# Recognizing a helical surface on a NifU family protein

A binder facing a mixed surface has to cover nonpolar side chains while leaving nearby polar groups with either water or a hydrogen-bonding partner. The target here, a NifU family protein from Oscillibacter (possibly a single domain of it), posed this problem to a nanobody: its largely helical site mingled aromatic and aliphatic residues with glutamates, serines and threonines. All structures and binding effects described here were computed, and none was measured.

Target sequence: MEKRVKDLIAEINSFTSEGGFSVKFIALTAENVVKLRLEGPEVAAAQATMKSVIEQMAKTYMPEISGLEFV

Starting nanobody: QVQLVESGGGLVQAGGSLRLSCAASGATDNVILYTWFRQAPGKEREFVAAVVVSDGLTTYLPSVKGRFTISRDNAKNTVYLQMSSLKPEDTAVYYCGGLELLSSGRKHVSYYWGQGTQVTVSS

Modelled complex:
């Protein structure tokens, strides 16, 4: 599971880099919550929409992910 | 494949308003996020606004919050950026972006950019 999450994050980073952002994988909890860090300019402004996007991707491609948190 | 075409740019006086349009065409059913970015001469591309298709959640660059509004017309597959209280520092080429979820197994997403539309705000 962790490898598939990291692979999905790598795809996300292929498009966020065009906007100057990056997403870092921090941890996968025992409850299957993915912890991430968003880095870049104006990061607080982008976190809510990025979380929504990544949750939609996870629901589509990795439904076993139970939650997503930015740290 | 998705194509994005921006329009509505132009020359406007400071304090004025413009509405930018982004017409999305092609296989748009799985586009989940639309964005606006801008780039002024000699500067890096800067995030402006985003809207999530499924829930309408929006996010804005702090310096444009309260002046710019991103919106979407589902029936026309068109995204708008309503700009008001324009300032000379808003002068830039404005780009529309879109994120598509793919159904094929190898790649999960594609991101598309338009060609941009020039906005010039004079003092």
């Amino acid at each position: 599971m962790e490898k598939r999450v990291k692979d999905l994050i790598a795809e996300i980073n292929s498009f966020t880099s065009e906007g100057g952002f990056s997403v870092k994988f921090i941890a996968l909890t025992a409850e299957n919550v993915v912890k991430l860090r968003l880095e870049g300019p104006e990061v607080a402004a982008a976190q809510a929409t990025m979380k929504s996007v990544i949750e939609q991707m996870a629901k589509t491609y990795m439904p076993e992910i139970s939650g997503l948190e930015f740290v | 494949q998705v194509q994005l075409v921006e329009s509505g740019g132009g020359l406007v006086q400071a304090g004025g308003s413009l509405r930018l349009s982004c017409a999305a065409s092609g296989a748009t059913d799985n586009v989940i996020l639309y964005t606006w970015f801008r780039q002024a001469p000699g500067k890096e591309r800067e995030f402006v606004a985003a809207v999530v298709v499924s829930d309408g959640l929006t996010t804005y660059l702090p310096s444009v919050k309260g002046r710019f509004t991103i919106s979407r017309d589902n029936a026309k597959n068109t995204v708008y950026l309503q700009m008001s209280s324009l300032k000379p520092e808003d002068t830039a080429v404005y780009y529309c972006g879109g994120l598509e979820l793919l159904s094929s197994g190898r790649k999960h997403v594609s991101y598309y950019w338009g060609q941009g539309t020039q906005v010039t705000v004079s003092s």

Residues are numbered sequentially along each chain, without an antibody numbering scheme. Each variant was made from and compared with the current lead, initially the starting nanobody, and all substitutions were in the binder.

## 1. L101K

L101 in CDR3 lay against target M57 and Y61. Replacing it with lysine was predicted to be severely damaging, and no reliable binding arrangement emerged. A charged amine was probably costly to bury beside a thioether and an aromatic ring. Leucine was kept.

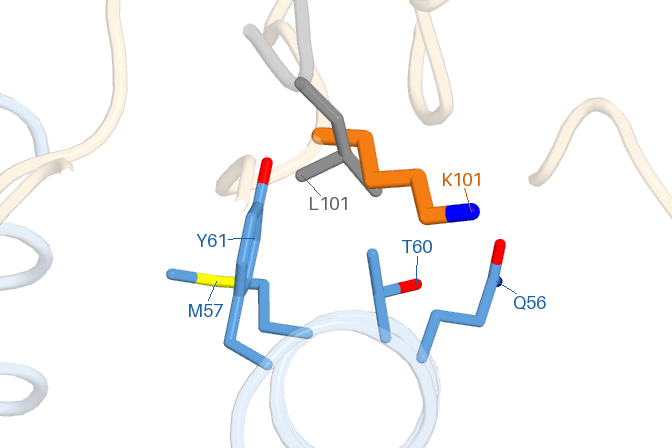
L101K laid onto the earlier pose, with the old side chain gray, the new one orange, and target Q56, M57, T60 and Y61 blue. Throughout, dashed lines are the polar contacts of just the one model drawn; only those that persist from model to model count as bonds in the text.

## 2. H108Y

H108 in CDR3 touched target L8, E11 and Y61, hydrogen bonding to E11 through its side chain and to E11 and Y61 through its backbone. Tyrosine was predicted to be tolerated, without displacing the current lead. It kept the backbone bonds, lost the side-chain bond and reached target D7, so added contact may have balanced the loss.

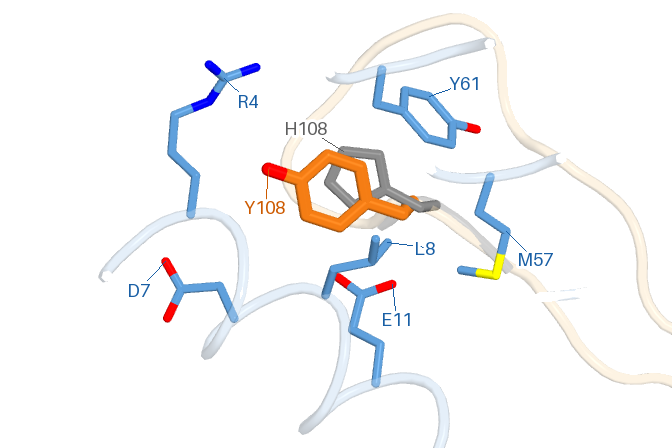
H108Y beside target D7, L8, E11 and Y61.

## 3. V52T/S54D/K107W

In CDR2, V52 rested against target T49 and S52, and S54 hydrogen bonded to target Q56. K107 in CDR3 only grazed target E11. Changing them to threonine, aspartate and tryptophan was computed to be unfavorable, and the variant was dropped.

W107 spread across target R4, D7, L8 and Y61, but its neighbor H108 lost its contact with target L8 and its bonds to E11. T52 and D54 scarcely reached the target. The new aromatic contacts apparently failed to repay these losses, though no single substitution could be blamed.

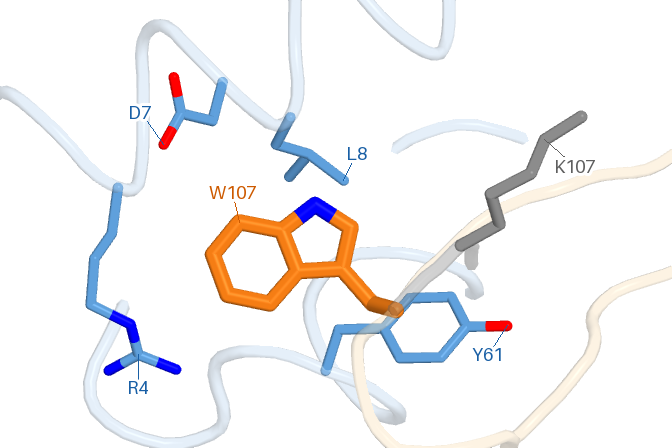
K107W near target R4, D7, L8 and Y61, with the old binder laid onto the new pose.

## 4. K107R

K107, at the fringe of target E11, became arginine. The exchange was predicted to be harmless, and the current lead stood. Arginine made equally little contact, suggesting that the form of this positive charge mattered little.

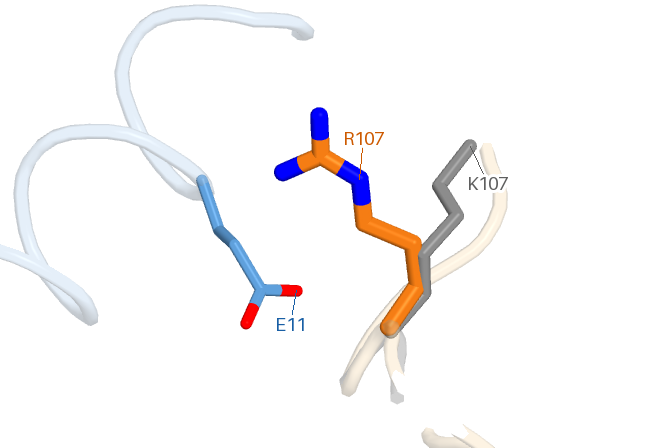
K107R next to target E11.

## 5. L57I

L57 in CDR2 covered target A48 and T49. Isoleucine was computed to be neutral and was not adopted. It met the same residues, so this patch seemed indifferent to where the aliphatic chain branched.

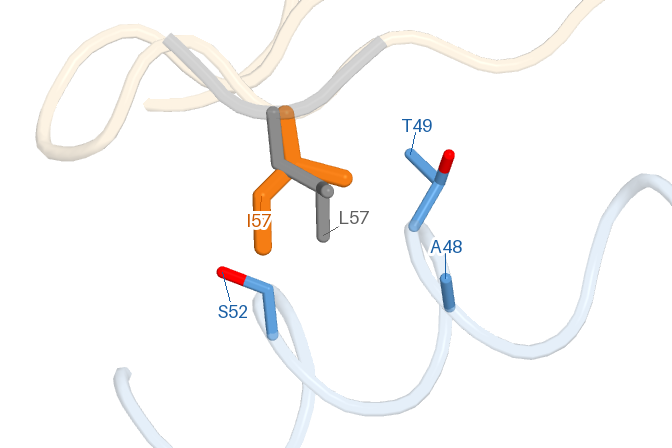
L57I with target A48, T49 and S52.

## 6. L57F/L99F/Y111F

Phenylalanine replaced L57, which contacted target A48 and T49, and the CDR3 residues L99 and Y111, which both met target F15. The combination was predicted to be very harmful and was discarded. The complex could not be modelled with confidence. Rigid rings may have crowded the leucine sites, or the tyrosine hydroxyl may have mattered, but these possibilities were not separated.

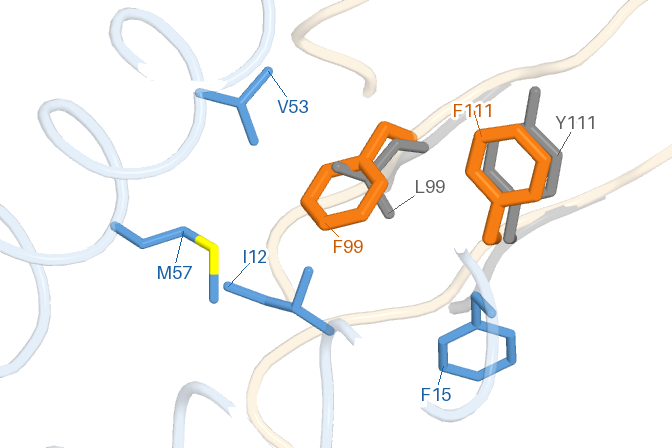
L99F and Y111F with target I12, F15, V53 and M57.

## 7. L57I/T58I/H108Y

This variant altered L57, over target A48 and T49; T58, which just brushed target T49; and H108, beside target L8, E11 and Y61. Together the substitutions were predicted to be tolerated, leaving the current lead in place. The isoleucines reproduced the old contacts, and Y108 kept the backbone bonds while giving up the side-chain bond. A largely preserved interface probably accounted for the result.

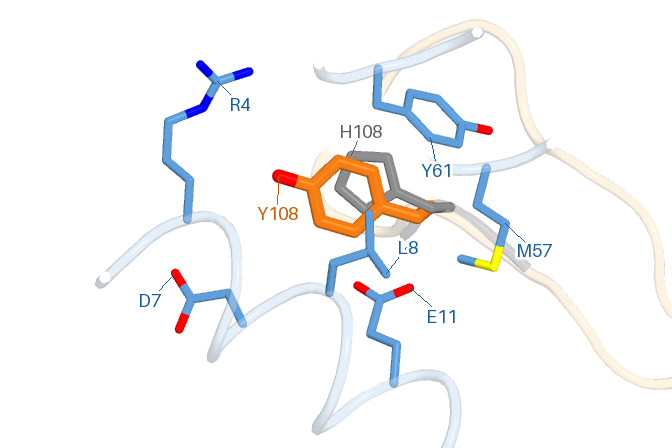
H108Y from the combined variant, with target L8, E11, M57 and Y61.

## 8. T59I

T59 in CDR2 touched target A45 and T49 and hydrogen bonded to the A45 backbone. Isoleucine, which has no hydroxyl, was computed to be neither favorable nor unfavorable, and was not retained.

The contacts nevertheless shifted. I59 met target F21, A46, T49 and M50, the binder's T58 backbone bonded to target T49, and binder K65 formed a salt bridge with target E42. Binder I32 and V52 lost packing, so gains and losses may have cancelled.

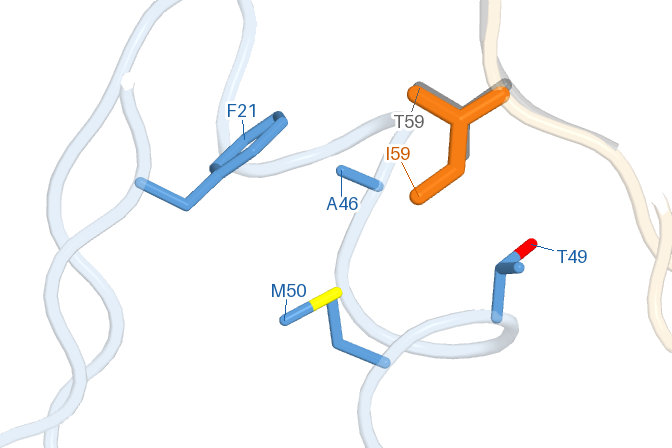
T59I among target F21, A46, T49 and M50, with the old binder laid onto the new pose.

## 9. S54G

Glycine removed the side chain through which S54 bonded to target Q56. This was predicted to be harmless, though serine stayed in the current lead. G54 had no persistent target contact, while binder F47 gained contact with target G19 and binder V52 drew away from target S52. The hydrogen bond was perhaps worth little because water could replace it.

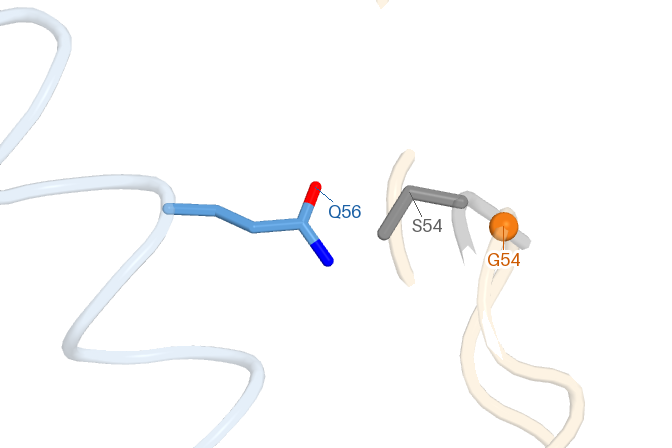
S54G opposite target Q56.

## 10. Y111D

Y111, whose ring leaned on target F15, became aspartate. The substitution was computed to be strongly unfavorable and was rejected. No dependable pose was found, plausibly because a short carboxylate could neither cover the phenyl ring nor shed its water cheaply beside it.

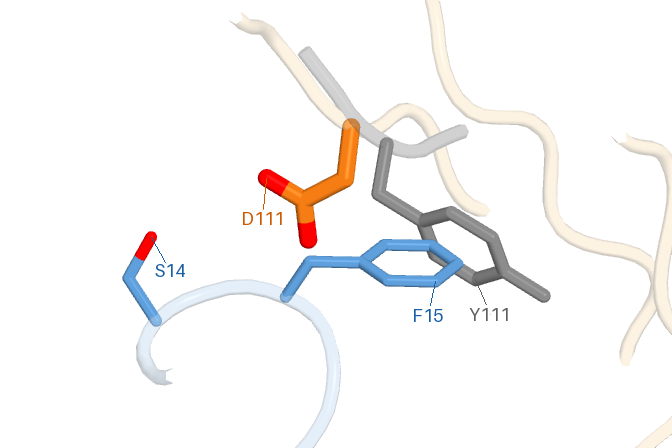
Y111D near target S14 and F15.

## 11. L101A

Alanine shortened L101, the side chain adjoining target M57 and Y61. The truncation was predicted to be highly damaging, so leucine again remained. As with lysine, no convincing complex formed in the model. Since alanine carries no charge, the two variants together suggested a need for nonpolar bulk.

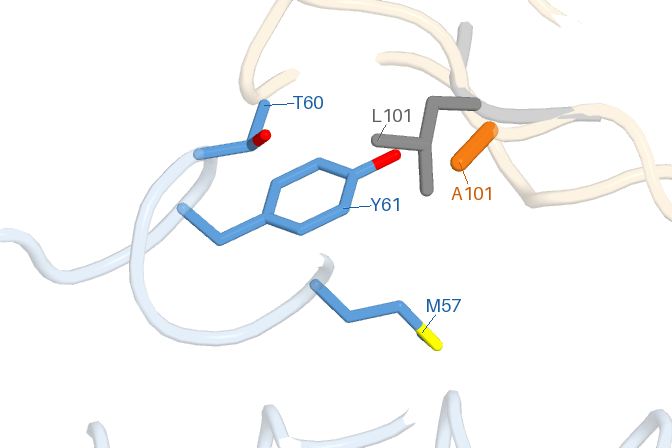
L101A with target M57, T60 and Y61.

## 12. L33Y/L57I/K107R

L33 in CDR1 touched only target V53. Its change to tyrosine was combined with isoleucine for L57, over target A48 and T49, and arginine for K107, near target E11. The set was predicted to be advantageous and became the current lead.

Y33 kept the contact with target V53 and extended to F15, T49 and M50. Binder F47 also gained target A45 and A46, and binder A50 gained target T49. Because L57I and K107R had each been neutral and made no new contacts, the likeliest cause was the larger ring bridging the target's helices, although L33Y was never tried alone.

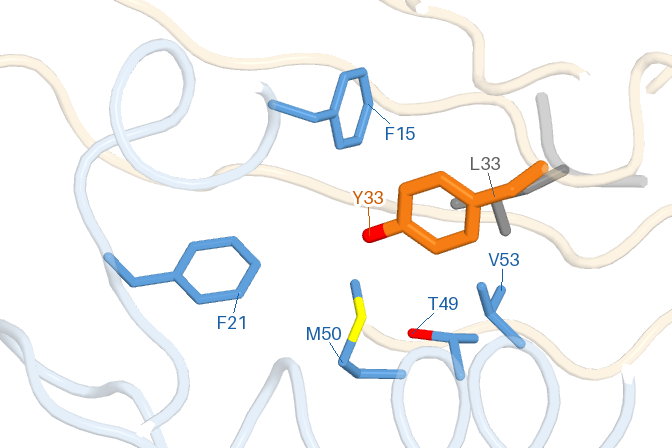
L33Y among target F15, F21, T49, M50 and V53.

## 13. G97R

G97 in CDR3, in marginal contact with target F15, became arginine. This was predicted to be harmful, and glycine was kept. R97 formed a salt bridge with target E18 and bonded to the F15 backbone. However, binder Y33 lost target F15 and T49, and binder F37 lost target G19. Despite some added CDR3 packing, the polar links probably did not compensate for the contacts displaced.

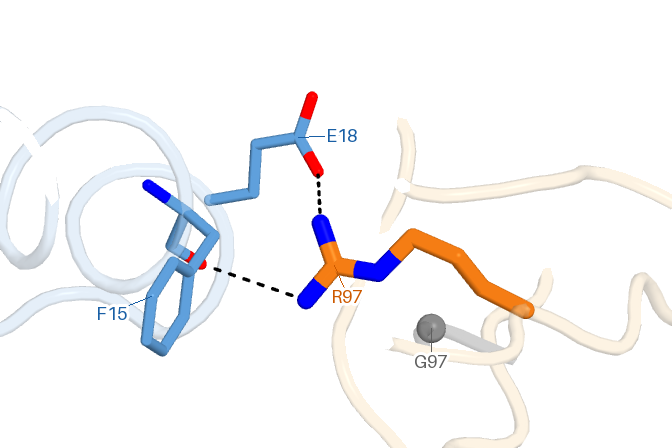
G97R beside target F15 and E18.

## 14. V109I

V109 in CDR3 sat against target E11 and M57, with a backbone hydrogen bond to E11. Enlarging it to isoleucine was predicted to be helpful, and the variant became the current lead. I109 had the same partners, while binder L99 gained target V53 and binder T59 lost its bond to target A45. The extra carbon may have filled space more snugly, but the contacts did not clearly explain the gain.

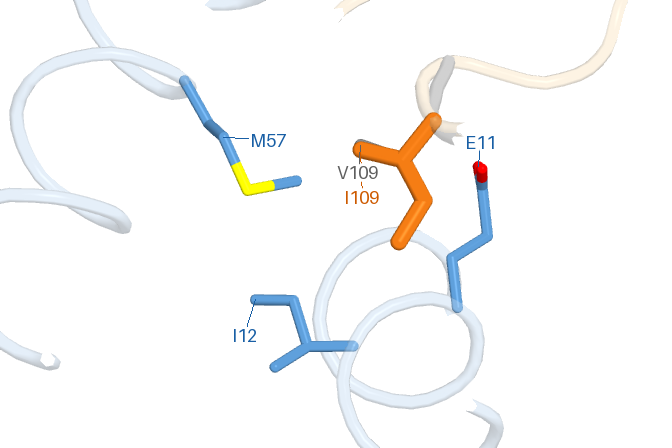
V109I with target E11, I12 and M57.

## 15. V52Q

V52, nestled against target T49 and S52, was replaced by glutamine. The result was computed to be highly unfavorable and was not carried forward. Q52 hydrogen bonded to target S52 but lost valine's packing. A long polar chain probably fitted poorly where a compact nonpolar one had been.

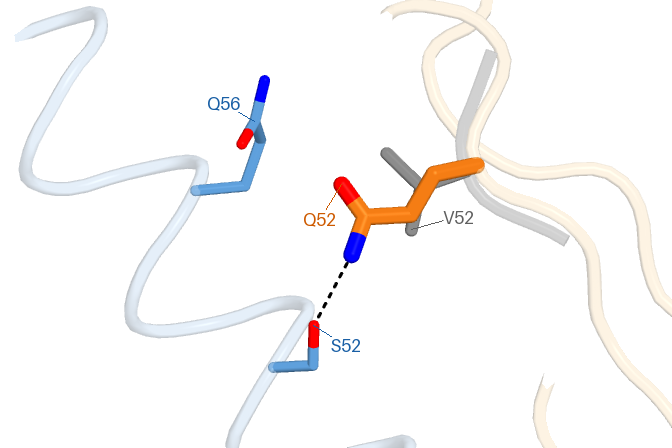
V52Q near target S52 and Q56, with the old binder laid onto the new pose.

## 16. V52D

The same valine, still adjoining target T49 and S52, next became aspartate. This was predicted to be severely harmful, and the current lead was unchanged. The binder could no longer be placed reliably. With a short side chain faring badly too, burying a strongly polar group seemed a likelier shared problem than length alone.

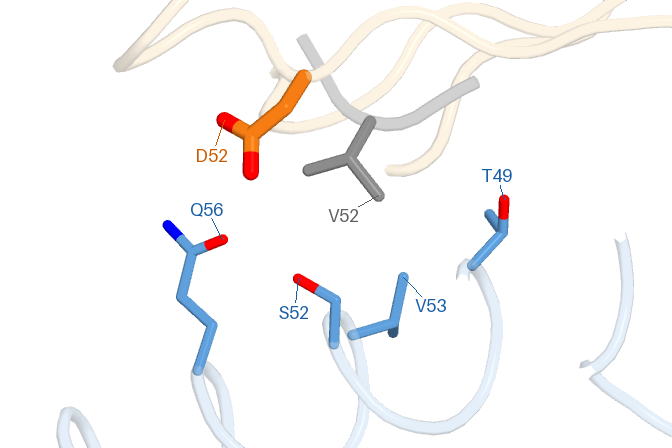
V52D with target T49, S52, V53 and Q56.

## 17. A50T/S54M/I109V

In CDR2, A50 contacted target T49 and S54 bonded to target Q56, while I109 in CDR3 met target E11 and M57. Substituting threonine, methionine and valine was predicted to be very damaging, and the variant was set aside.

Each position kept its partners, although M54 touched target Q56 without a hydrogen bond. Binder T59 regained its bond to target A45, but binder Y33, F37 and R45 lost interactions with target T49, G19 and E18, respectively. Undoing V109I probably contributed, and the shares of the CDR2 substitutions remained unresolved.

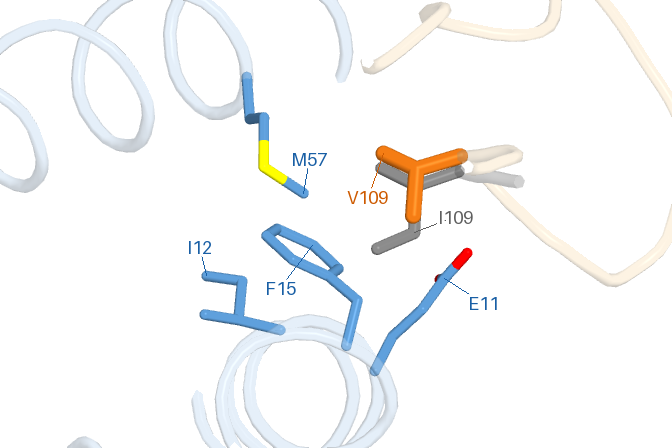
I109V beside target E11, I12, F15 and M57.

## 18. H108Y

Tyrosine again replaced H108, now in a current lead carrying L33Y/L57I/K107R/V109I. Histidine still touched target L8, E11 and Y61, with its original hydrogen bonds. In this setting the substitution was computed to be favorable, and it was adopted.

As in variant 2, Y108 kept the backbone bonds, lost the side-chain bond and added target D7. Binder L101 and R107 gained contact with target M57 and E11, respectively, and binder W113 bonded to target E18. Binder I32 lost target Q56, and binder R45 lost a salt bridge with E18. The altered neighbors at 107 and 109 may have let the loop accommodate tyrosine better.

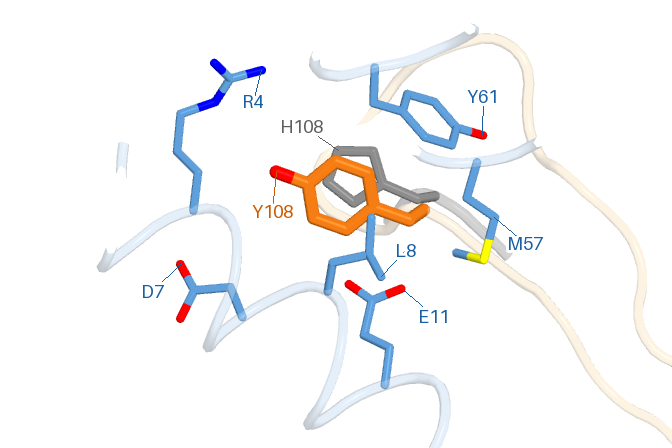
H108Y with target R4, D7, L8, E11, M57 and Y61.

## The final design and what the target asked of it

Variant 18 was the best design overall. It carried L33Y/L57I/K107R/H108Y/V109I and was predicted to be far more favorable than the starting nanobody.

Final sequence: QVQLVESGGGLVQAGGSLRLSCAASGATDNVIYYTWFRQAPGKEREFVAAVVVSDGITTYLPSVKGRFTISRDNAKNTVYLQMSSLKPEDTAVYYCGGLELLSSGRRYISYYWGQGTQVTVSS

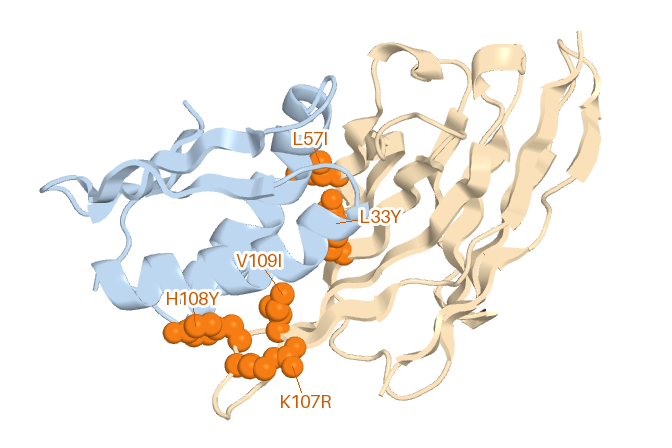
The final complex, with the target pale blue, the binder pale orange and the side chains that differ from the start as orange spheres.

The predictions favored close, mostly nonpolar coverage of target F15, T49, V53, M57 and Y61. On the binder, that meant compact valine at 52, leucine at 101, isoleucine at 109, tyrosine retained at 111 and, most likely, tyrosine at 33. Backbone hydrogen bonds from binder positions 102, 108 and 109 tied CDR3 to target E11 and Y61, and tyrosine at 108 helped only in the later background. Binder positions 54, 57, 59 and 107 were more permissive, accepting glycine, isoleucine, isoleucine and arginine, respectively.

The predictions disfavored lysine or alanine at 101, glutamine or aspartate at 52, aspartate at 111, arginine at 97, and simultaneous phenylalanines at 57, 99 and 111. On this surface they generally favored preserving and extending the packing over trading it for a new hydrogen bond or salt bridge.